# Mutating a nanobody against V-type proton ATPase subunit F

A phenylalanine near the C-terminus stood out in the site, its ring surrounded by the side chains of a nanobody (VHH). It belonged to the target, subunit F of the V-type proton ATPase from Neurospora crassa. Every structure and every effect on binding here came from a computer model's assessment of the interface, and none was measured.

Target sequence: MATSQADARDRQFLAVIGDEDSVTGLLLAGIGHVTAPPDSQKNFLVVDNKTDNAAIEAAFDRFTTERKDIGIVLINQHIADRIRHRVDTHTAAFPTVLEIPSKDHPYDPEKDSVLRRVRRLFGE

Starting nanobody, numbered sequentially along the chain: QLQLVESGGGLVQAGGSLRLSCTASGSAQLMGWFRQGPGKEREFVAVIIVVIGTTYYVDSVKGRFTISRDNAKNTLYLQMNSLKSEDTAVYYCAARTLPGGLTVYWGKGTRVTVSS

Here is the predicted structure of the unmutated complex.
Amino acid sequence: MATSQADARDRQFLAVIGDEDSVTGLLLAGIGHVTAPPDSQKNFLVVDNKTDNAAIEAAFDRFTTERKDIGIVLINQHIADRIRHRVDTHTAAFPTVLEIPSKDHPYDPEKDSVLRRVRRLFGE
Amino acid sequence: QLQLVESGGGLVQAGGSLRLSCTASGSAQLMGWFRQGPGKEREFVAVIIVVIGTTYYVDSVKGRFTISRDNAKNTLYLQMNSLKSEDTAVYYCAARTLPGGLTVYWGKGTRVTVSS
């Protein structure tokens, strides 16, 4: 099946790449999902001080390119900064990548890409 | 089909406050406010990601406007403080029921006029 970056097909799930506090809060809010067998996949990655950039990039690519059922990827801004080139070159309307604050790393609004991505979620 | 009904618009003096409401007929994943001023294109104002409560604002309203949601009532709010004449616009509620896809739901709008 071909992946289209302009593909607007319905996508049911959110995915999250974040530190433990952010992912735990989202799982408690009911975002967590494991796809049905076989090939069950989680829609989250917990990033800690042992997680290297290659692992973060692999999860980002999985959620944005390999998975066809994810409509929004939530990522802590400080983690997005570690893979900034990959995040900034993701131009497809879906999944939409949204950067979120963490407890220890407040959100920096100077990054204009978030505003553009929010507008695209509403067809702007 | 998600229905969105805005209310709370009106005439207010500069420096004043106003609270807009938007009642949704069902659950949404994202909800937000847009506005269209006289002779201007519609612009983003604020959004909330419903499940996590994270909010984003356009720079021109930061510190003056607060987006919030009452989950029990499926109602979105925009508290507008320190209003300026530049805030005069028709304010639209917008929502998505899915994280991705073609469908965005819009309300009919509520007019806010800020007089000096």

That phenylalanine, F122, initially lay against binder F34, V47, A94, R96 and V104. The binder's CDR2 loop covered a hydrophobic patch around target L26 and I31, while its CDR3 loop reached target R11 to L14. Each variant was made from the current lead, the best design so far, and compared with it.

## G100A

Binder G100, in CDR3, made a backbone-to-backbone hydrogen bond with target R11. With alanine there, the design ranked lower. The variant could not be placed confidently on the target; perhaps this turn needed a backbone shape that glycine adopts more easily.

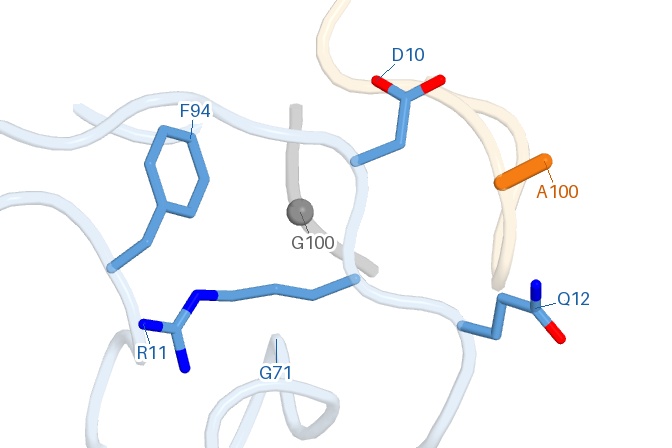
G100A laid onto the earlier design's pose, with the old residue gray, the new side chain orange and target D10, R11, Q12, G71 and F94 blue. Only one of the repeated predictions is pictured each time, with dashes for its possible hydrogen bonds; only those that persist from model to model count as bonds in the text.

## V51G and G101V

Binder V51 rested on target A29 and I31, while G101 only grazed target A8 to R11 and F94. The predicted effect of mutating both was negative, and no reliable pose emerged. Stripping a hydrophobic side chain from CDR2 or stiffening CDR3 could each have been responsible.

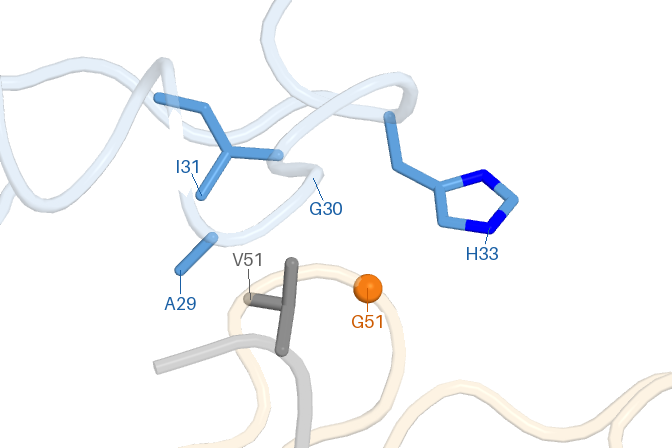
V51G beside target A29, G30, I31 and H33.

## L30M

Binder L30, in CDR1, leaned on target I72. The modelled interface deteriorated with methionine, leaving the binder's position uncertain. Both side chains are hydrophobic, so leucine's compact, branched shape may have fitted better than a longer, more flexible chain.

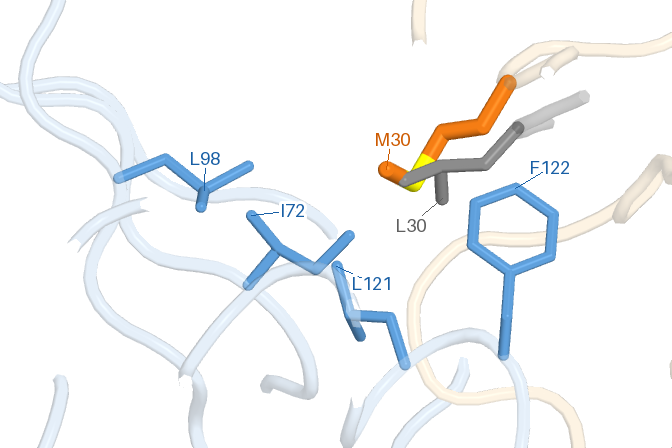
L30M with target I72, L98, L121 and F122.

## R96V

At the start of CDR3, binder R96 lay along target F94, L121 and F122 and hydrogen-bonded to the L121 backbone. Valine was expected to reduce affinity, and it gave no dependable pose. With the rest of this loop unchanged, a short side chain probably could not replace arginine's reach and hydrogen bond.

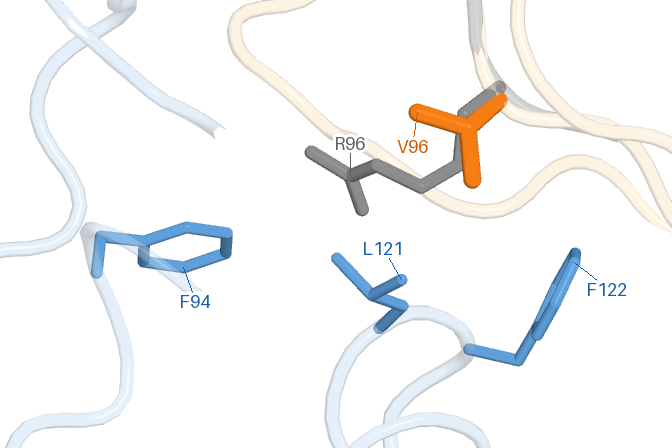
R96V laid onto the earlier design's pose, near target F94, L121 and F122.

## T103S

Binder T103, late in CDR3, had no consistent contact with the target. The serine variant ranked higher and became the current lead. S103 made no steady contact either, but binder I52 gained target I100 and binder W106 gained target E124, while binder L30 left target I72. The benefit was presumably indirect, since local contacts did not explain it.

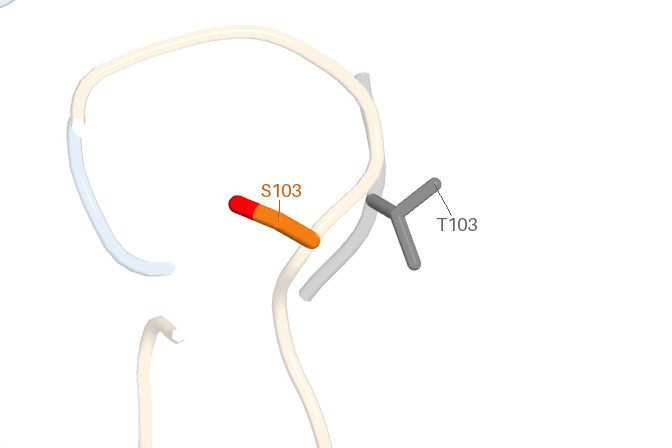
T103S, with no target residue close enough to be drawn.

## T54V

Binder T54, in CDR2, sat against target I100 and P101. Swapping its hydroxyl for a methyl left the ranking about the same, and the mutation was not kept. V54 only brushed those residues, so the added hydrophobicity apparently found little to bury.

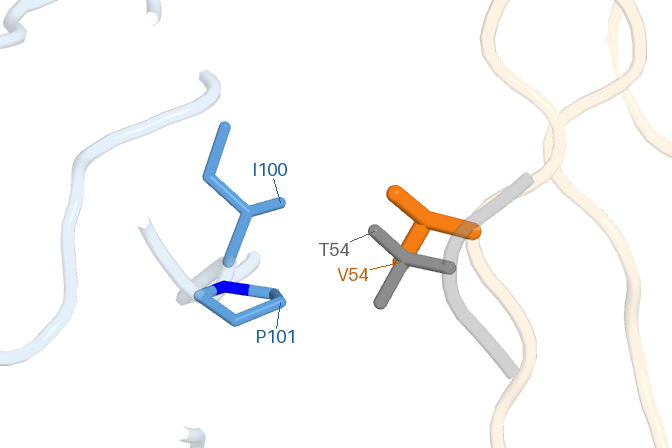
T54V next to target I100 and P101.

## V104R

Binder V104 formed part of the wall around target F122. Arginine had a strongly negative predicted effect, with no trustworthy placement of the binder. In this version of CDR3, a long, charged side chain may have had no good way to lie beside the ring.

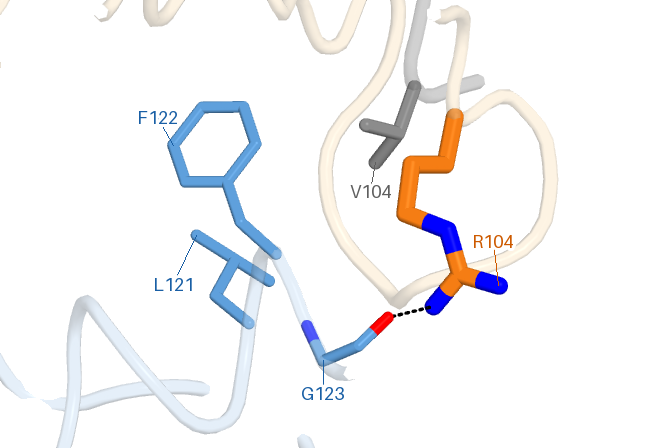
V104R with target L121, F122 and G123.

## R96G

In the current lead, binder R96 touched target F94 and L121 and still bonded to the L121 backbone. The glycine variant ranked far lower, and its pose was unresolved. Glycine offers no side chain for either interaction and probably also loosened the base of the loop.

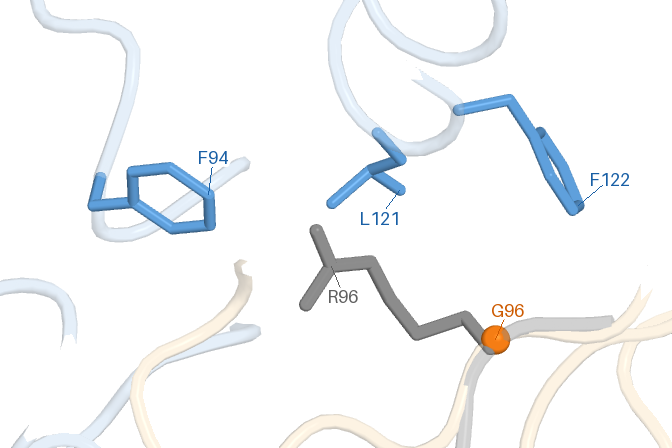
R96G laid onto the earlier design's pose, beside target F94, L121 and F122.

## T97S and V104R

Binder T97 had no stable partner on the target, whereas V104 contacted target F122. With both mutated, the modelled interface deteriorated sharply and no convincing pose remained. This resembled V104R alone, suggesting that serine at 97 did not help accommodate the arginine.

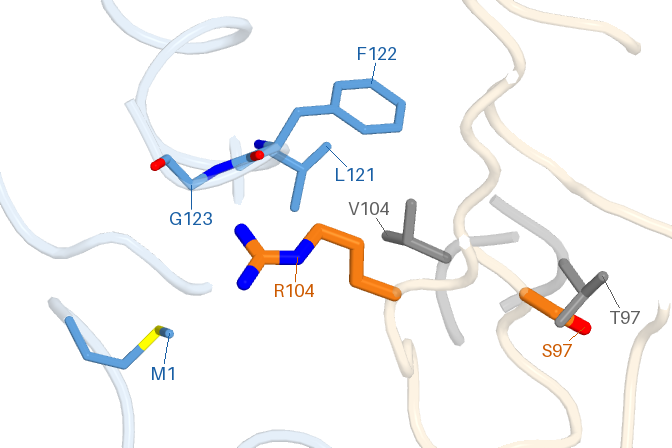
V104R and T97S, with target M1, L121, F122 and G123.

## I52Y

Binder I52 was tucked against target L26 and I100. Tyrosine was expected to reduce affinity greatly. The complex was too uncertain to read new contacts from, but a large ring with a polar tip was probably a poor match for this aliphatic patch.

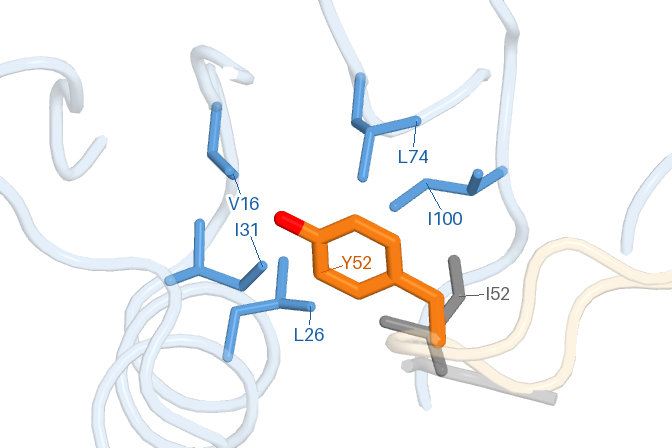
I52Y laid onto the earlier design's pose, among target V16, L26, I31, L74 and I100.

## V51A and T54V

Binder V51 touched target L26, A29 and I31, and T54 touched target I100 and P101. The predicted effect of the pair was positive, and both joined T103S in the current lead. A51 kept only target I31 and V54 only target P101, while binder V58 picked up target L115.

Because T54V alone had been neutral on the same background, the gain pointed to V51A or to the combination. Alanine may have let CDR2 settle more comfortably while preserving a small hydrophobic contact.

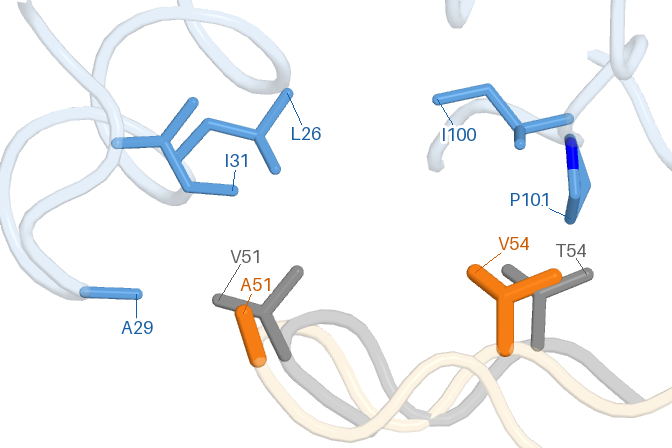
V51A and T54V, with target L26, A29, I31, I100 and P101.

## Q29N and V104R

Binder Q29 only skimmed target L14, and V104 still lay on target F122. This variant ranked far lower and could not be positioned with confidence. The arginine was the likelier cause given its earlier behaviour, although Q29N was not tested alone.

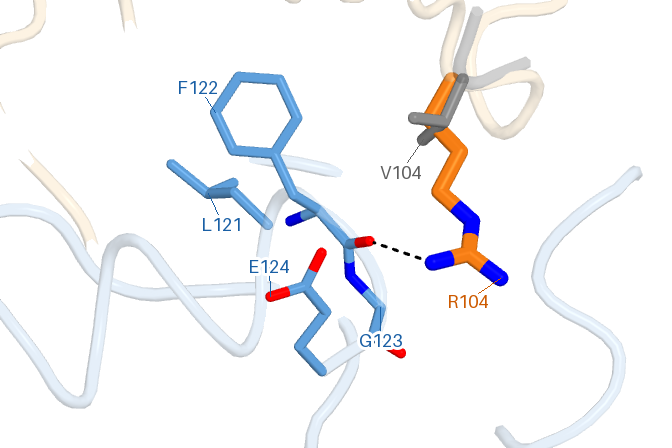
V104R near target L121, F122, G123 and E124.

## R96V on the lead carrying A51, V54 and S103

Binder R96 had retained its contacts with target F94 and L121, including the backbone hydrogen bond. Valine made the modelled interface deteriorate severely, with no well-defined pose. The mutations accumulated so far had apparently not eased the loop's dependence on arginine.

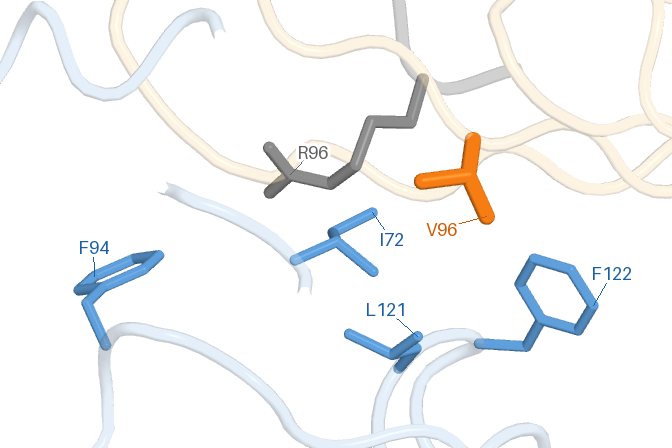
R96V with target I72, F94, L121 and F122.

## R96V and P99A

Binder R96 held target F94 and L121, while P99 nestled against target Q12, F13, L14, G71 and I72. Replacing both was expected to enhance affinity, and this variant became the current lead.

V96 packed against target L121 and F122, and A99 had no regular contact. Binder L30 gained target I72 and L98, and binder I49 gained target L74. Binder G100 lost its hydrogen bond to target R11, and binder V47 and V58 let go of target F122 and L115, respectively.

R96V alone had ranked far lower on the same background, so P99A changed what position 96 could accept. Removing proline's backbone constraint plausibly let CDR3 rearrange around the shorter valine. Whether P99A would have helped alone remained unknown.

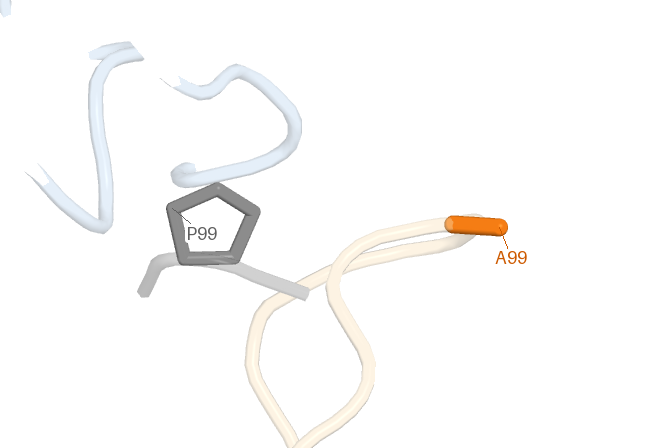
P99A, with the old binder laid onto the new pose and no target residue near enough to be drawn.

## V104R on the lead carrying V96 and A99

Binder V104 again started out against target F122. With arginine, the modelled interface improved, and the mutation was carried forward. R104 hydrogen-bonded to the backbone of target R120 and L121 and lay along F122 and G123. Binder L30 moved from target I72 and L98 to L121, binder V47 regained target F122, and binder W106 engaged target E124.

Arginine suits the end of a helix, where backbone carbonyls are exposed. A likely explanation for the reversal was that binder R96 had previously occupied the target L121 backbone, leaving a second arginine to compete with it and be repelled by its charge.

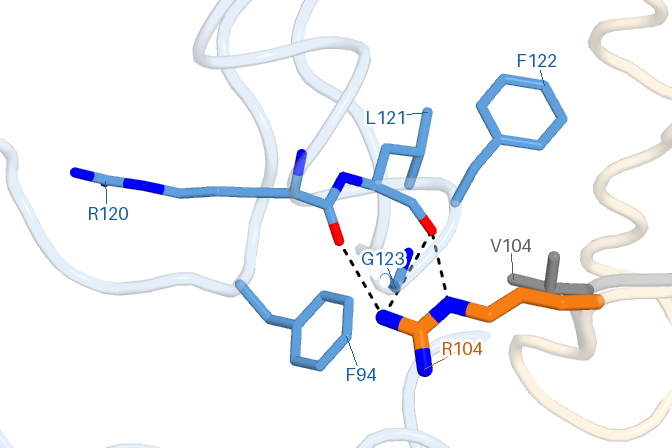
V104R beside target F94, R120, L121, F122 and G123.

## T97S

Binder T97 still lacked a steady contact with the target. Serine had an essentially neutral predicted effect, so the current lead stood. S97 found no partner either, and although binder L30 recovered target L98, that brought no clear advantage.

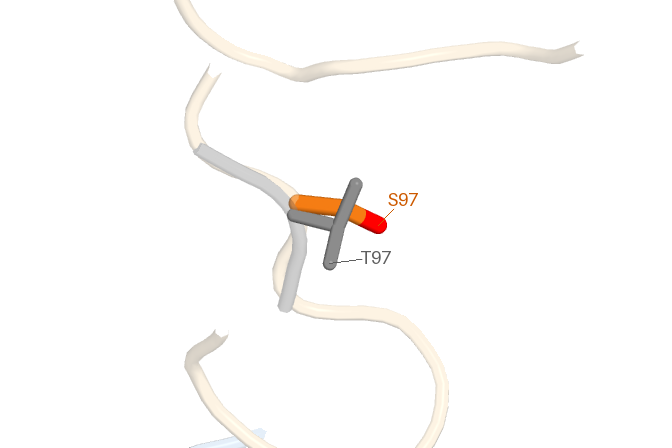
T97S, with no target residue within drawing distance.

## V47S and A94L

In the binder framework, V47 contacted target V118 and F122, and A94 also met F122. The double mutant ranked far lower and was dropped. S47 scarcely reached its former partners, while L94 stayed on the ring. Binder L98 lost target I72, and binder W106 lost target E124. Serine may have made the pocket too polar, or leucine may have crowded it; the pair did not separate these possibilities.

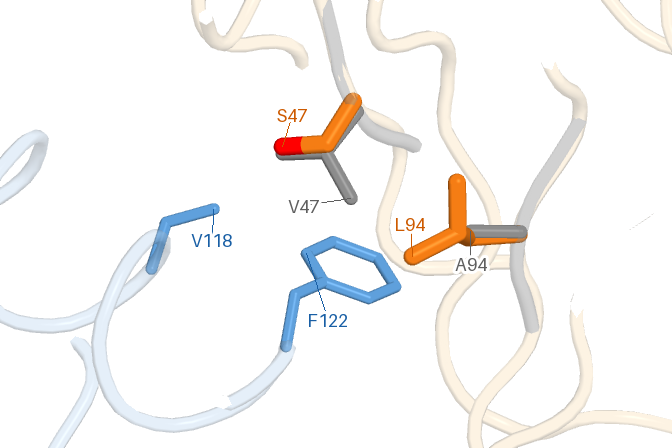
V47S and A94L, with target V118 and F122.

## The final design: V51A, T54V, R96V, P99A, T103S and V104R

The best design overall was the lead obtained by adding V104R after R96V and P99A. It ranked far higher than the start, and its interface was predicted with confidence.

Final sequence: QLQLVESGGGLVQAGGSLRLSCTASGSAQLMGWFRQGPGKEREFVAVIIVAIGVTYYVDSVKGRFTISRDNAKNTLYLQMNSLKSEDTAVYYCAAVTLAGGLSRYWGKGTRVTVSS

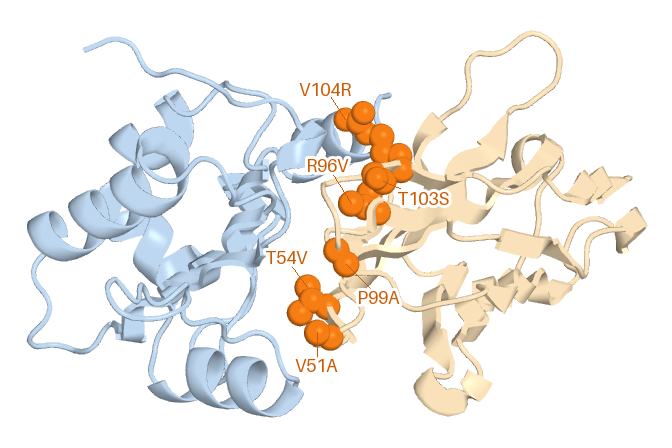
The whole final complex, with the target pale blue, the binder pale orange and side chains that differ from the start as orange spheres.

## What this target wanted from a binder

The predictions favored a largely hydrophobic enclosure for target F122, built from binder L30, F34, V47, A94, V96 and W106, with polar interactions at its rim. There, binder R104 bonded to the backbone of target R120 and L121, and binder R42 formed a salt bridge with target E124. Aromatic side chains extended the interface: binder F44 covered target L115, V118 and R119, and binder Y56 met target Y107 and V114 and bonded to the E99 backbone. Several of these positions were never mutated, so their roles rested on modelled contacts alone.

In CDR2, modest aliphatic side chains were favored, with binder I49 on target L74, A51 on target I31 and I52 on target L26 and I100. In CDR3, the preferred combination was V96, A99, S103 and R104. In that loop, binder L98 covered target Q12 to L14 and I72, while binder L102 made backbone hydrogen bonds with target A8 and R11 and lay against target F94 and L121.

The predictions disfavored tyrosine at binder position 52 and the V47S and A94L pair, as well as L30M, G100A and the V51G and G101V pair in the starting design. They also penalized shortening binder R96 while P99 remained, and adding R104 while R96 and P99 were in place. Both R96V and V104R nevertheless ended up in the best design, so a rejected mutation was worth revisiting once its neighbours had changed.